# Fitting a minibinder to the helices and strands of SsgA

The site on SsgA, a sporulation protein from Frankiaceae, poses a mixed chemical problem. Greasy side chains on its helices and strands lie among acidic residues, so a binder has to cover hydrocarbon while accommodating nearby charge.

Target sequence: MTIRHDCVAAELTVRLVQPGGPPLPLAARIRYEQDDPFAVTVDFHTGPDSMVTWTFARDLLRDGVDAPSGEGDVQVWPAKLGGGPVSLEVSSPSGHALFELPRQKVVAFLERTYAAVPLDTESRHFDVEAFLSTLTGLGPEG

Starting binder: SGEKKRKERELKKDFKEFLIKVVKLSEKEAERIAKKLVKLVKKKDLKEIMKIADELDLNPAFFLAQLRRIPKAVMNGEPVNFAFKPQRKKKR

The 92-residue binder begins with its helix 4 against the target's F38, F126, F131 and L138, and its tail along the strand carrying the target's F56 and A57. All structures and binding changes here come from computation, with nothing measured in the lab. Each step mutates the current lead, the best design so far, and mutated positions always belong to the binder.

## Helix 4 and its surroundings

Step 1. Do K to E at position 4 and P to V at position 71 undermine what the starting design does well?

Result: No, they build on it with a large predicted gain, and this becomes the current lead. P71 reached only the target's L138, while V71 also meets T134 and L135. Valine plausibly fills this patch better and restores a backbone NH to the helix. E4 has no steady target contact, though the mutations are not tested separately.

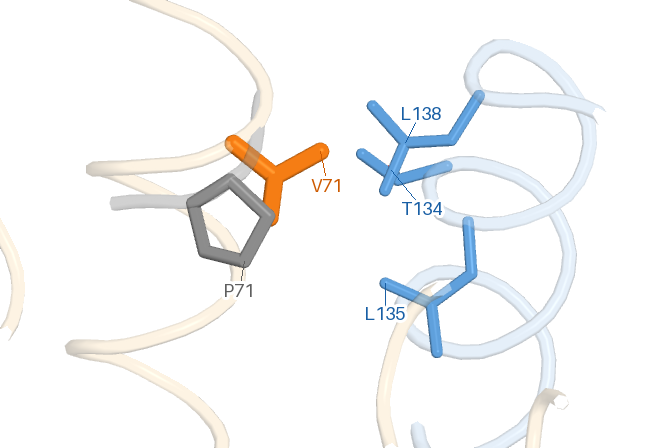
P to V at position 71 beside the target's T134, L135 and L138, with the old side chain gray, the new one orange and target residues blue. Each close-up shows one of several predicted models, with close polar atoms joined by dashes; the text counts only contacts that most of the models share.

Step 2. Is the variant with L to V at position 64 and Q to R at position 87 an upgrade or a downgrade?

Result: A large predicted downgrade. In the tail, R87 keeps the target's F38 and adds a salt bridge to E122. V64 still touches the target's F126 and F131, but the binder's A65 loses F126. A shorter, branched side chain may loosen the helix's fit.

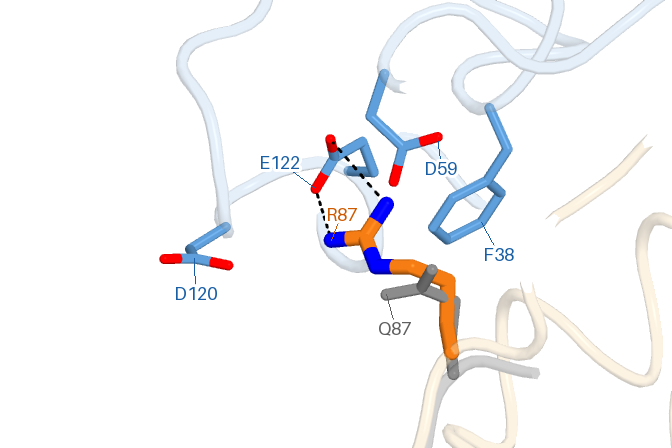
Q to R at position 87, with the target's F38, D59, D120 and E122.

Step 3. Which way does binding move with L to W at position 64 and A to Y at position 65?

Result: Sharply downward in the prediction. Both original residues rested on the target's F126, and L64 on F131 too. The variant cannot be placed with confidence, so crowding by two large rings is only a likely explanation.

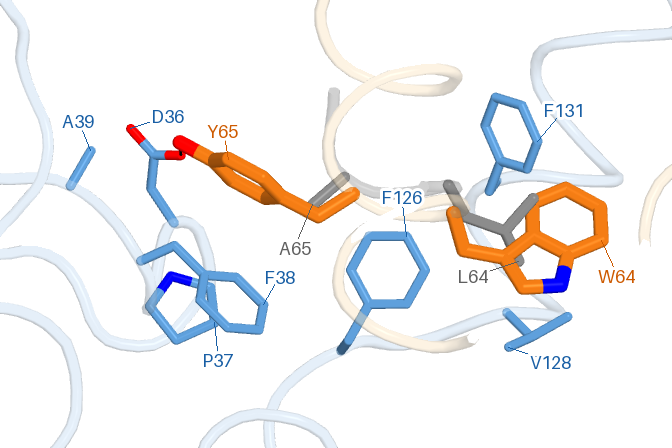
L to W at position 64 and A to Y at position 65, near the target's F38, F126 and F131.

Step 4. Do K to A at position 42, A to Q at position 61 and R to F at position 68 undermine the current lead?

Result: Yes, predicted binding falls steeply. F68 gains the target's F126 but gives up arginine's salt bridge to D35 and hydrogen bond to T134. Q61 loses the target's F38, which alanine reached, and position 42 was already marginal. Extra aromatic contact may be a poor trade for those polar links.

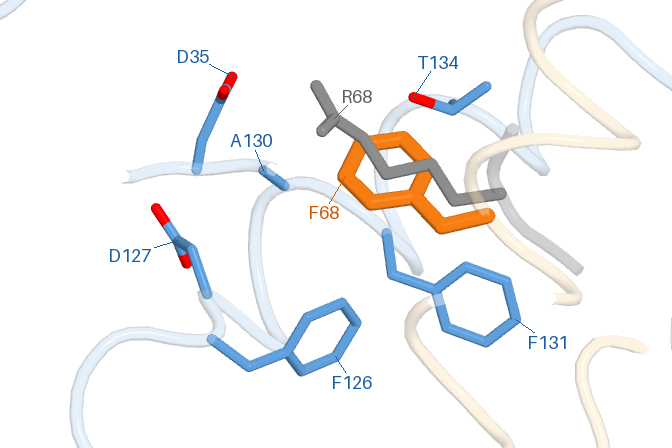
R to F at position 68, with the target's D35, F126, F131 and T134.

## The tail and the flanking helices

Step 5. Is K to I at position 85 with Q to I at position 87 an upgrade or a downgrade?

Result: A predicted downgrade. The tail still touches the target's E71 and F38, respectively, so the contacts offer no explanation. Polar side chains may simply suit this acidic neighbourhood better.

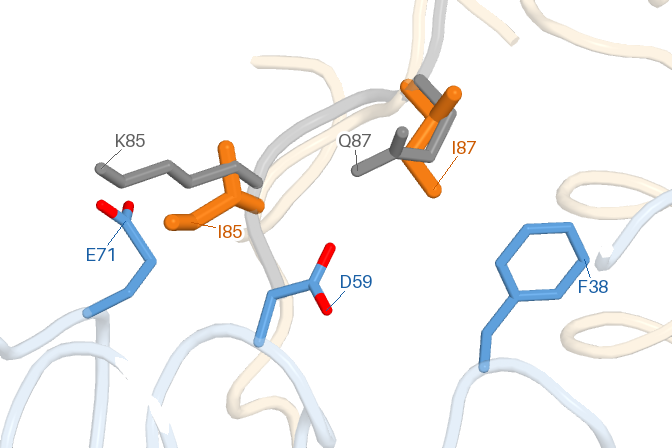
K to I at position 85 and Q to I at position 87, with the target's F38, D59 and E71.

Step 6. Which way does binding move with L to F at position 46, F to L at position 82 and K to L at position 85?

Result: Far downward, as modelled. On helix 3, F46 extends leucine's contact with the target's F131 to V128 and L132, but the binder's I49 loses F131 and its K44 loses a hydrogen bond to T136. The ring may displace its neighbours. L85 keeps the target's E71, while position 82 goes from faint contact to nothing steady.

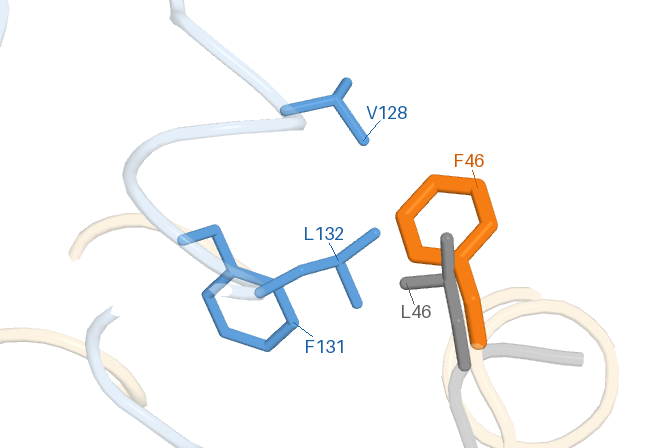
L to F at position 46, with the target's V128, F131 and L132.

Step 7. Do K to N at position 21, on helix 1, and F to K at position 82 undermine the current lead?

Result: Yes, by a wide predicted margin. Both old residues only grazed the target's acidic loop around G72, and neither replacement holds a contact. The binder's A83 also loses the target's F56, hinting that F82 helps position the tail.

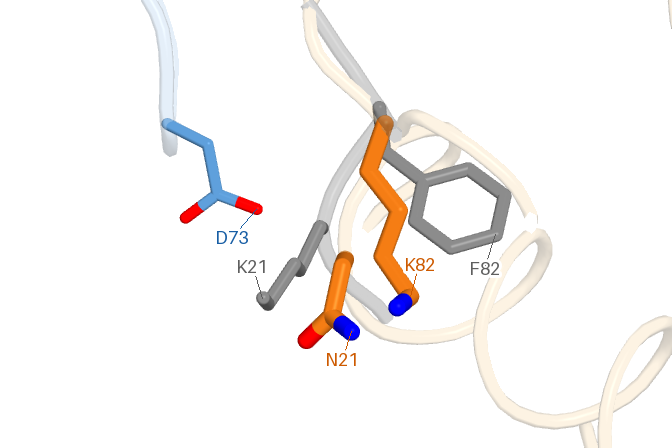
K to N at position 21 and F to K at position 82, near the target's D73.

## The helical patch and the strand edge

Step 8. Is the variant with N to D at position 59, K to L at position 72 and M to L at position 75 an upgrade or a downgrade?

Result: A predicted upgrade, and it becomes the current lead. Partners stay the same: the binder's D59 hydrogen-bonds to the target's S123, L72 meets T134, and L75 meets G137 and L138. In the tail, K85 gains a salt bridge to the target's D63, and Q87 a hydrogen bond to the target's D59. Leucines suit a greasy patch and aspartate can cap helix 4, but no mutation earns the credit alone.

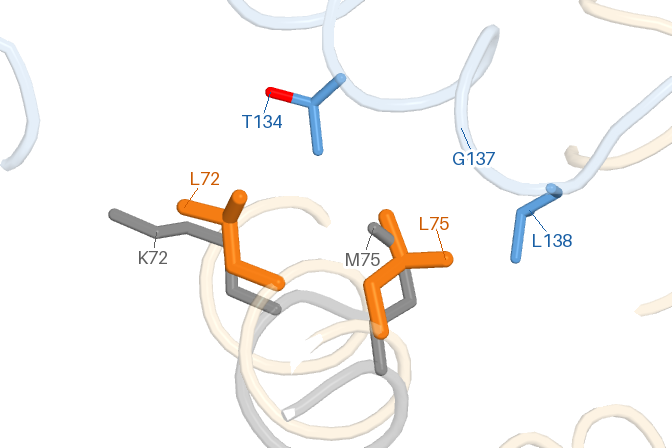
K to L at position 72 and M to L at position 75, with the target's T134, G137 and L138.

Step 9. Which way does binding move with R to L at position 68, V to F at position 71 and F to Y at position 84?

Result: Steeply downward in the model. L68 loses the target's A130 and the hydrogen bond to T134, and Y84 loses F38. F71 finds no more partners than valine did, while the binder's L75 slips off the target's G137, possibly because the ring props the helix away.

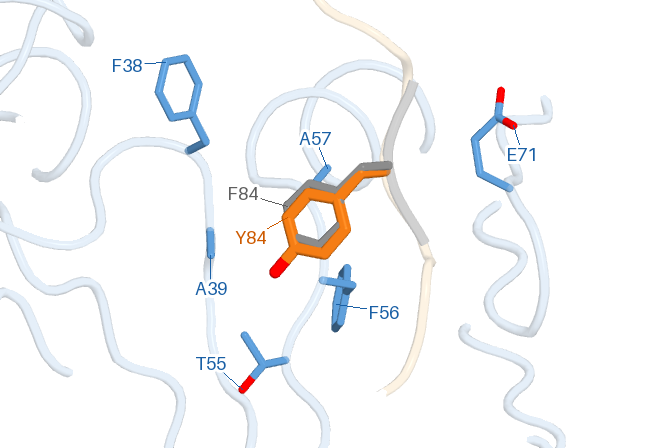
F to Y at position 84, with the target's F38, A39, F56 and A57.

Step 10. Do K to E at position 43, A to L at position 83 and F to T at position 84 undermine the current lead?

Result: Yes, the predicted loss is large. L83 takes over the target's F38, A39, F56 and A57, formerly F84's partners, and forfeits alanine's backbone hydrogen bond to A57. T84 is left skimming the surface, suggesting the tail has slid out of register. Position 43 loses only a faint touch on the target's E141.

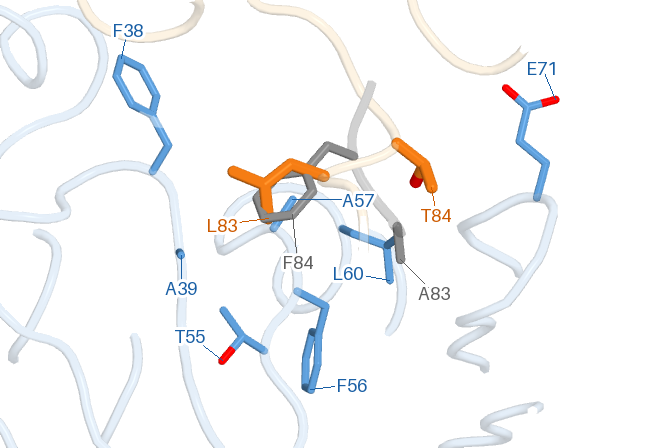
A to L at position 83 and F to T at position 84, with target residues including F38, F56 and A57.

Step 11. Is V to A at position 71 with L to M at position 75 an upgrade or a downgrade?

Result: A downgrade in predicted binding. M75 keeps the target's G137 and L138, but A71 drops T134 and L135, reaching only L138 as proline did. Alanine appears too small for this patch.

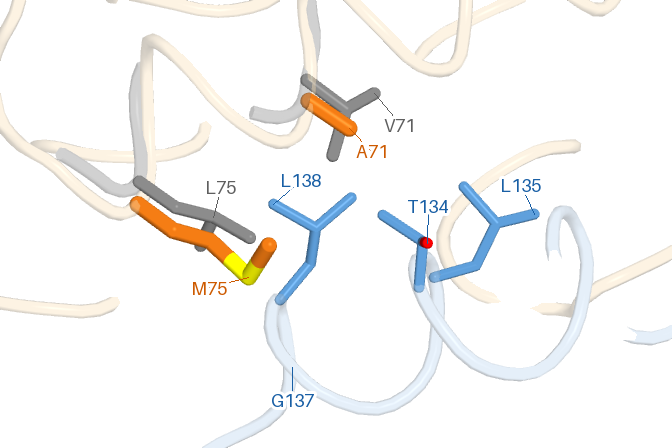
V to A at position 71 and L to M at position 75, with the target's T134, L135, G137 and L138.

Step 12. Which way does binding move with K to L at position 21, I to L at position 49 and L to M at position 75?

Result: No directional change is predicted, and the current lead stays. L49 and M75 keep their predecessors' partners, and L21 sheds only faint contacts. A few contacts elsewhere disappear, including K85's salt bridge to the target's D63. Methionine's apparent harmlessness points to A71 as the cost in step 11.

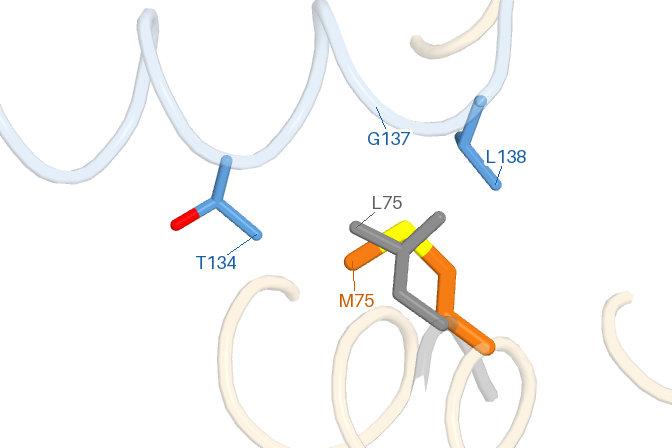
L to M at position 75, with the target's T134, G137 and L138.

## Around the target's phenylalanines

Step 13. Do F to V at position 62 and F to L at position 82 undermine the current lead?

Result: Yes, heavily, according to the prediction. V62 still touches the target's F38, and position 82 remains peripheral. Yet the binder's K24, L46 and D59 lose their links to the target's E71, L132 and S123. Such scattered losses suggest a shifted fit.

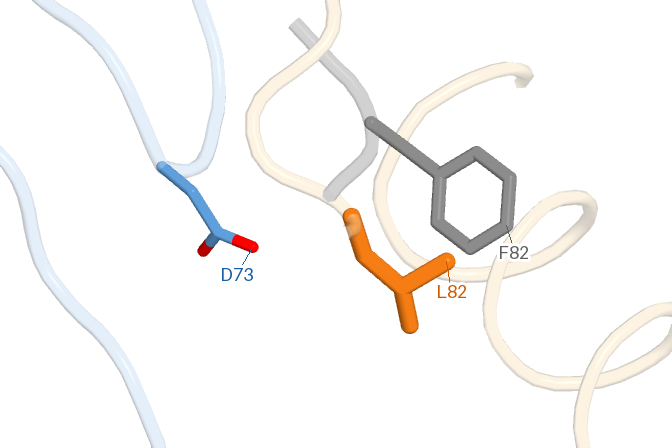
F to L at position 82, near the target's D73.

Step 14. Is the variant with D to S at position 59, F to Y at position 62 and F to L at position 84 an upgrade or a downgrade?

Result: A major predicted downgrade. Y62 keeps the target's F38, but S59 loses the hydrogen bond to S123. L84 holds none of phenylalanine's partners, and the binder's A83 loses its backbone bond to the target's A57. The tail seems to have lost its anchor.

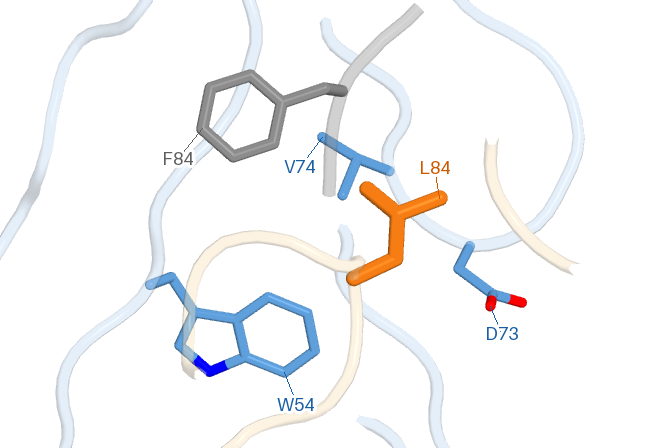
F to L at position 84, with the old binder laid onto the new pose and the target's W54, D73 and V74 drawn.

Step 15. Which way does binding move with K to M at position 21 and F to L at position 62?

Result: Strongly downward, as computed. M21 remains marginal and L62 keeps the target's F38, but the same distant links vanish as in step 13. Both steps remove F62, suggesting its ring sets the fit of the wider interface.

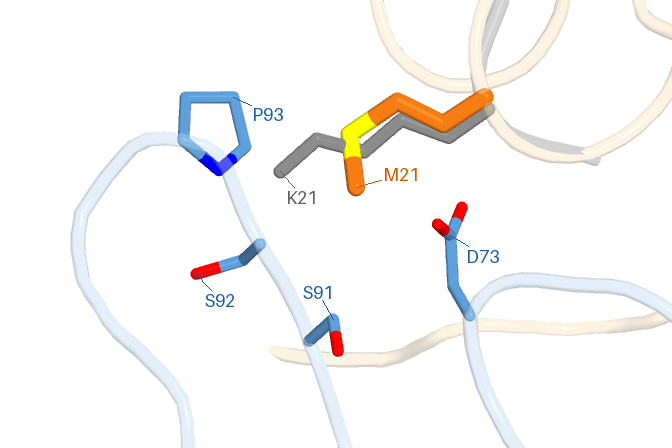
K to M at position 21, with the old binder laid onto the new pose and the target's D73, S91, S92 and P93 drawn.

Step 16. Do K to A at position 42 and L to V at position 67 undermine the current lead?

Result: No, predicted binding keeps pace, and the current lead stays. V67 preserves contact with the target's F131, and K42 only brushed the target's end. Losing K24's salt bridge and A61's contact with the target's F38 has little apparent cost. This makes A42 an unlikely cause of the drop in step 4.

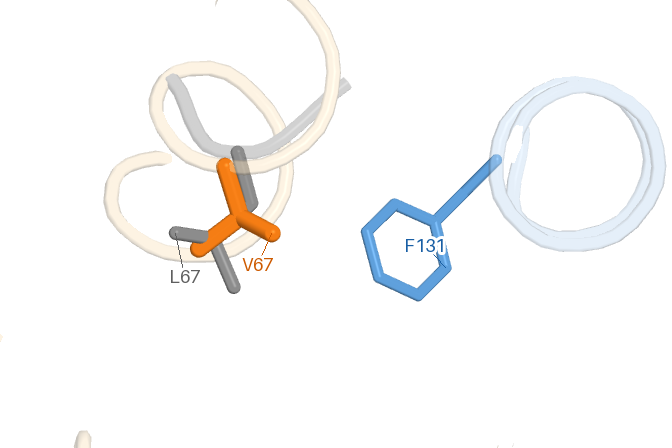
L to V at position 67, with the target's F131.

Step 17. Is the variant with D to E at position 59, L to R at position 64 and F to M at position 84 an upgrade or a downgrade?

Result: A large predicted downgrade. M84 retains phenylalanine's partners, but the longer E59 loses the hydrogen bond to the target's S123. R64 adds the target's V128 while placing a charge against F126 and F131, probably a poor match for that greasy surface.

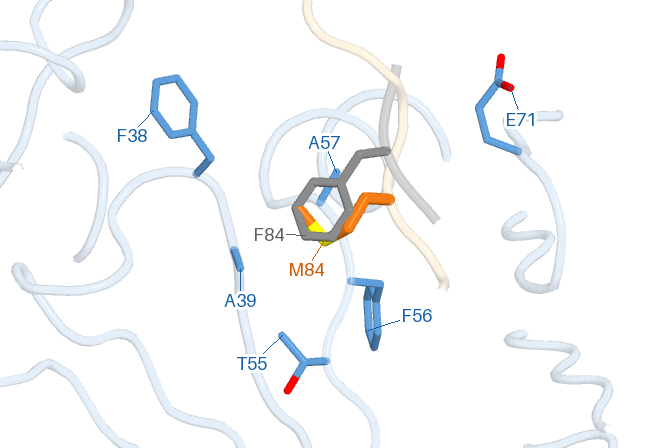
F to M at position 84, with the target's F38, A39, F56 and A57.

## The whole interface

The best design comes from step 8 and carries E4, D59, V71, L72 and L75. It is predicted to bind far better than the start, with a confidently modelled interface.

Final binder: SGEEKRKERELKKDFKEFLIKVVKLSEKEAERIAKKLVKLVKKKDLKEIMKIADELDLDPAFFLAQLRRIVLAVLNGEPVNFAFKPQRKKKR

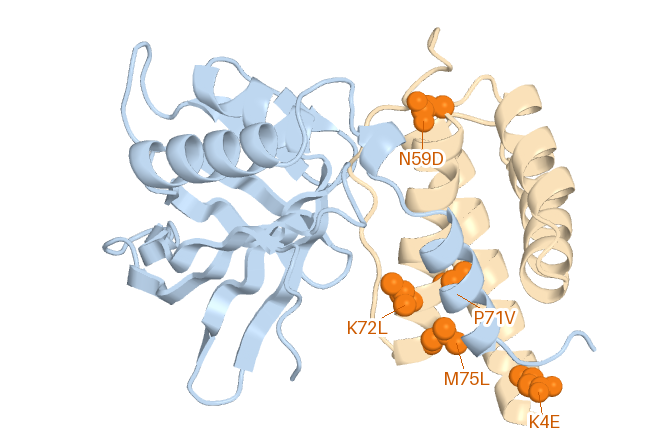
The final complex, with the target pale blue, the binder pale orange and side chains that differ from the start as orange spheres.

The predictions favor moderate hydrophobic side chains along the target's F126 to L138 stretch: leucine at binder position 64, valine at 71, and leucine or methionine at 75, with some latitude at 49 and 67. They favor small residues at 61 and 65, and phenylalanine at 62 against the target's F38. In the tail, they favor A83 bonded backbone to backbone with the target's A57, flanked by F82 and F84.

The favored polar residues are aspartate or asparagine at binder position 59 for the target's S123, arginine at 68 for T134, and K85 and Q87 beside the acidic rim. Because mutations come in groups, these individual preferences remain inferences. The predictions argue against crowding helix 4 with new rings, putting charge at 64, shrinking 71 to alanine, making positions 85 and 87 greasy, or replacing the phenylalanines at 62, 82 and 84.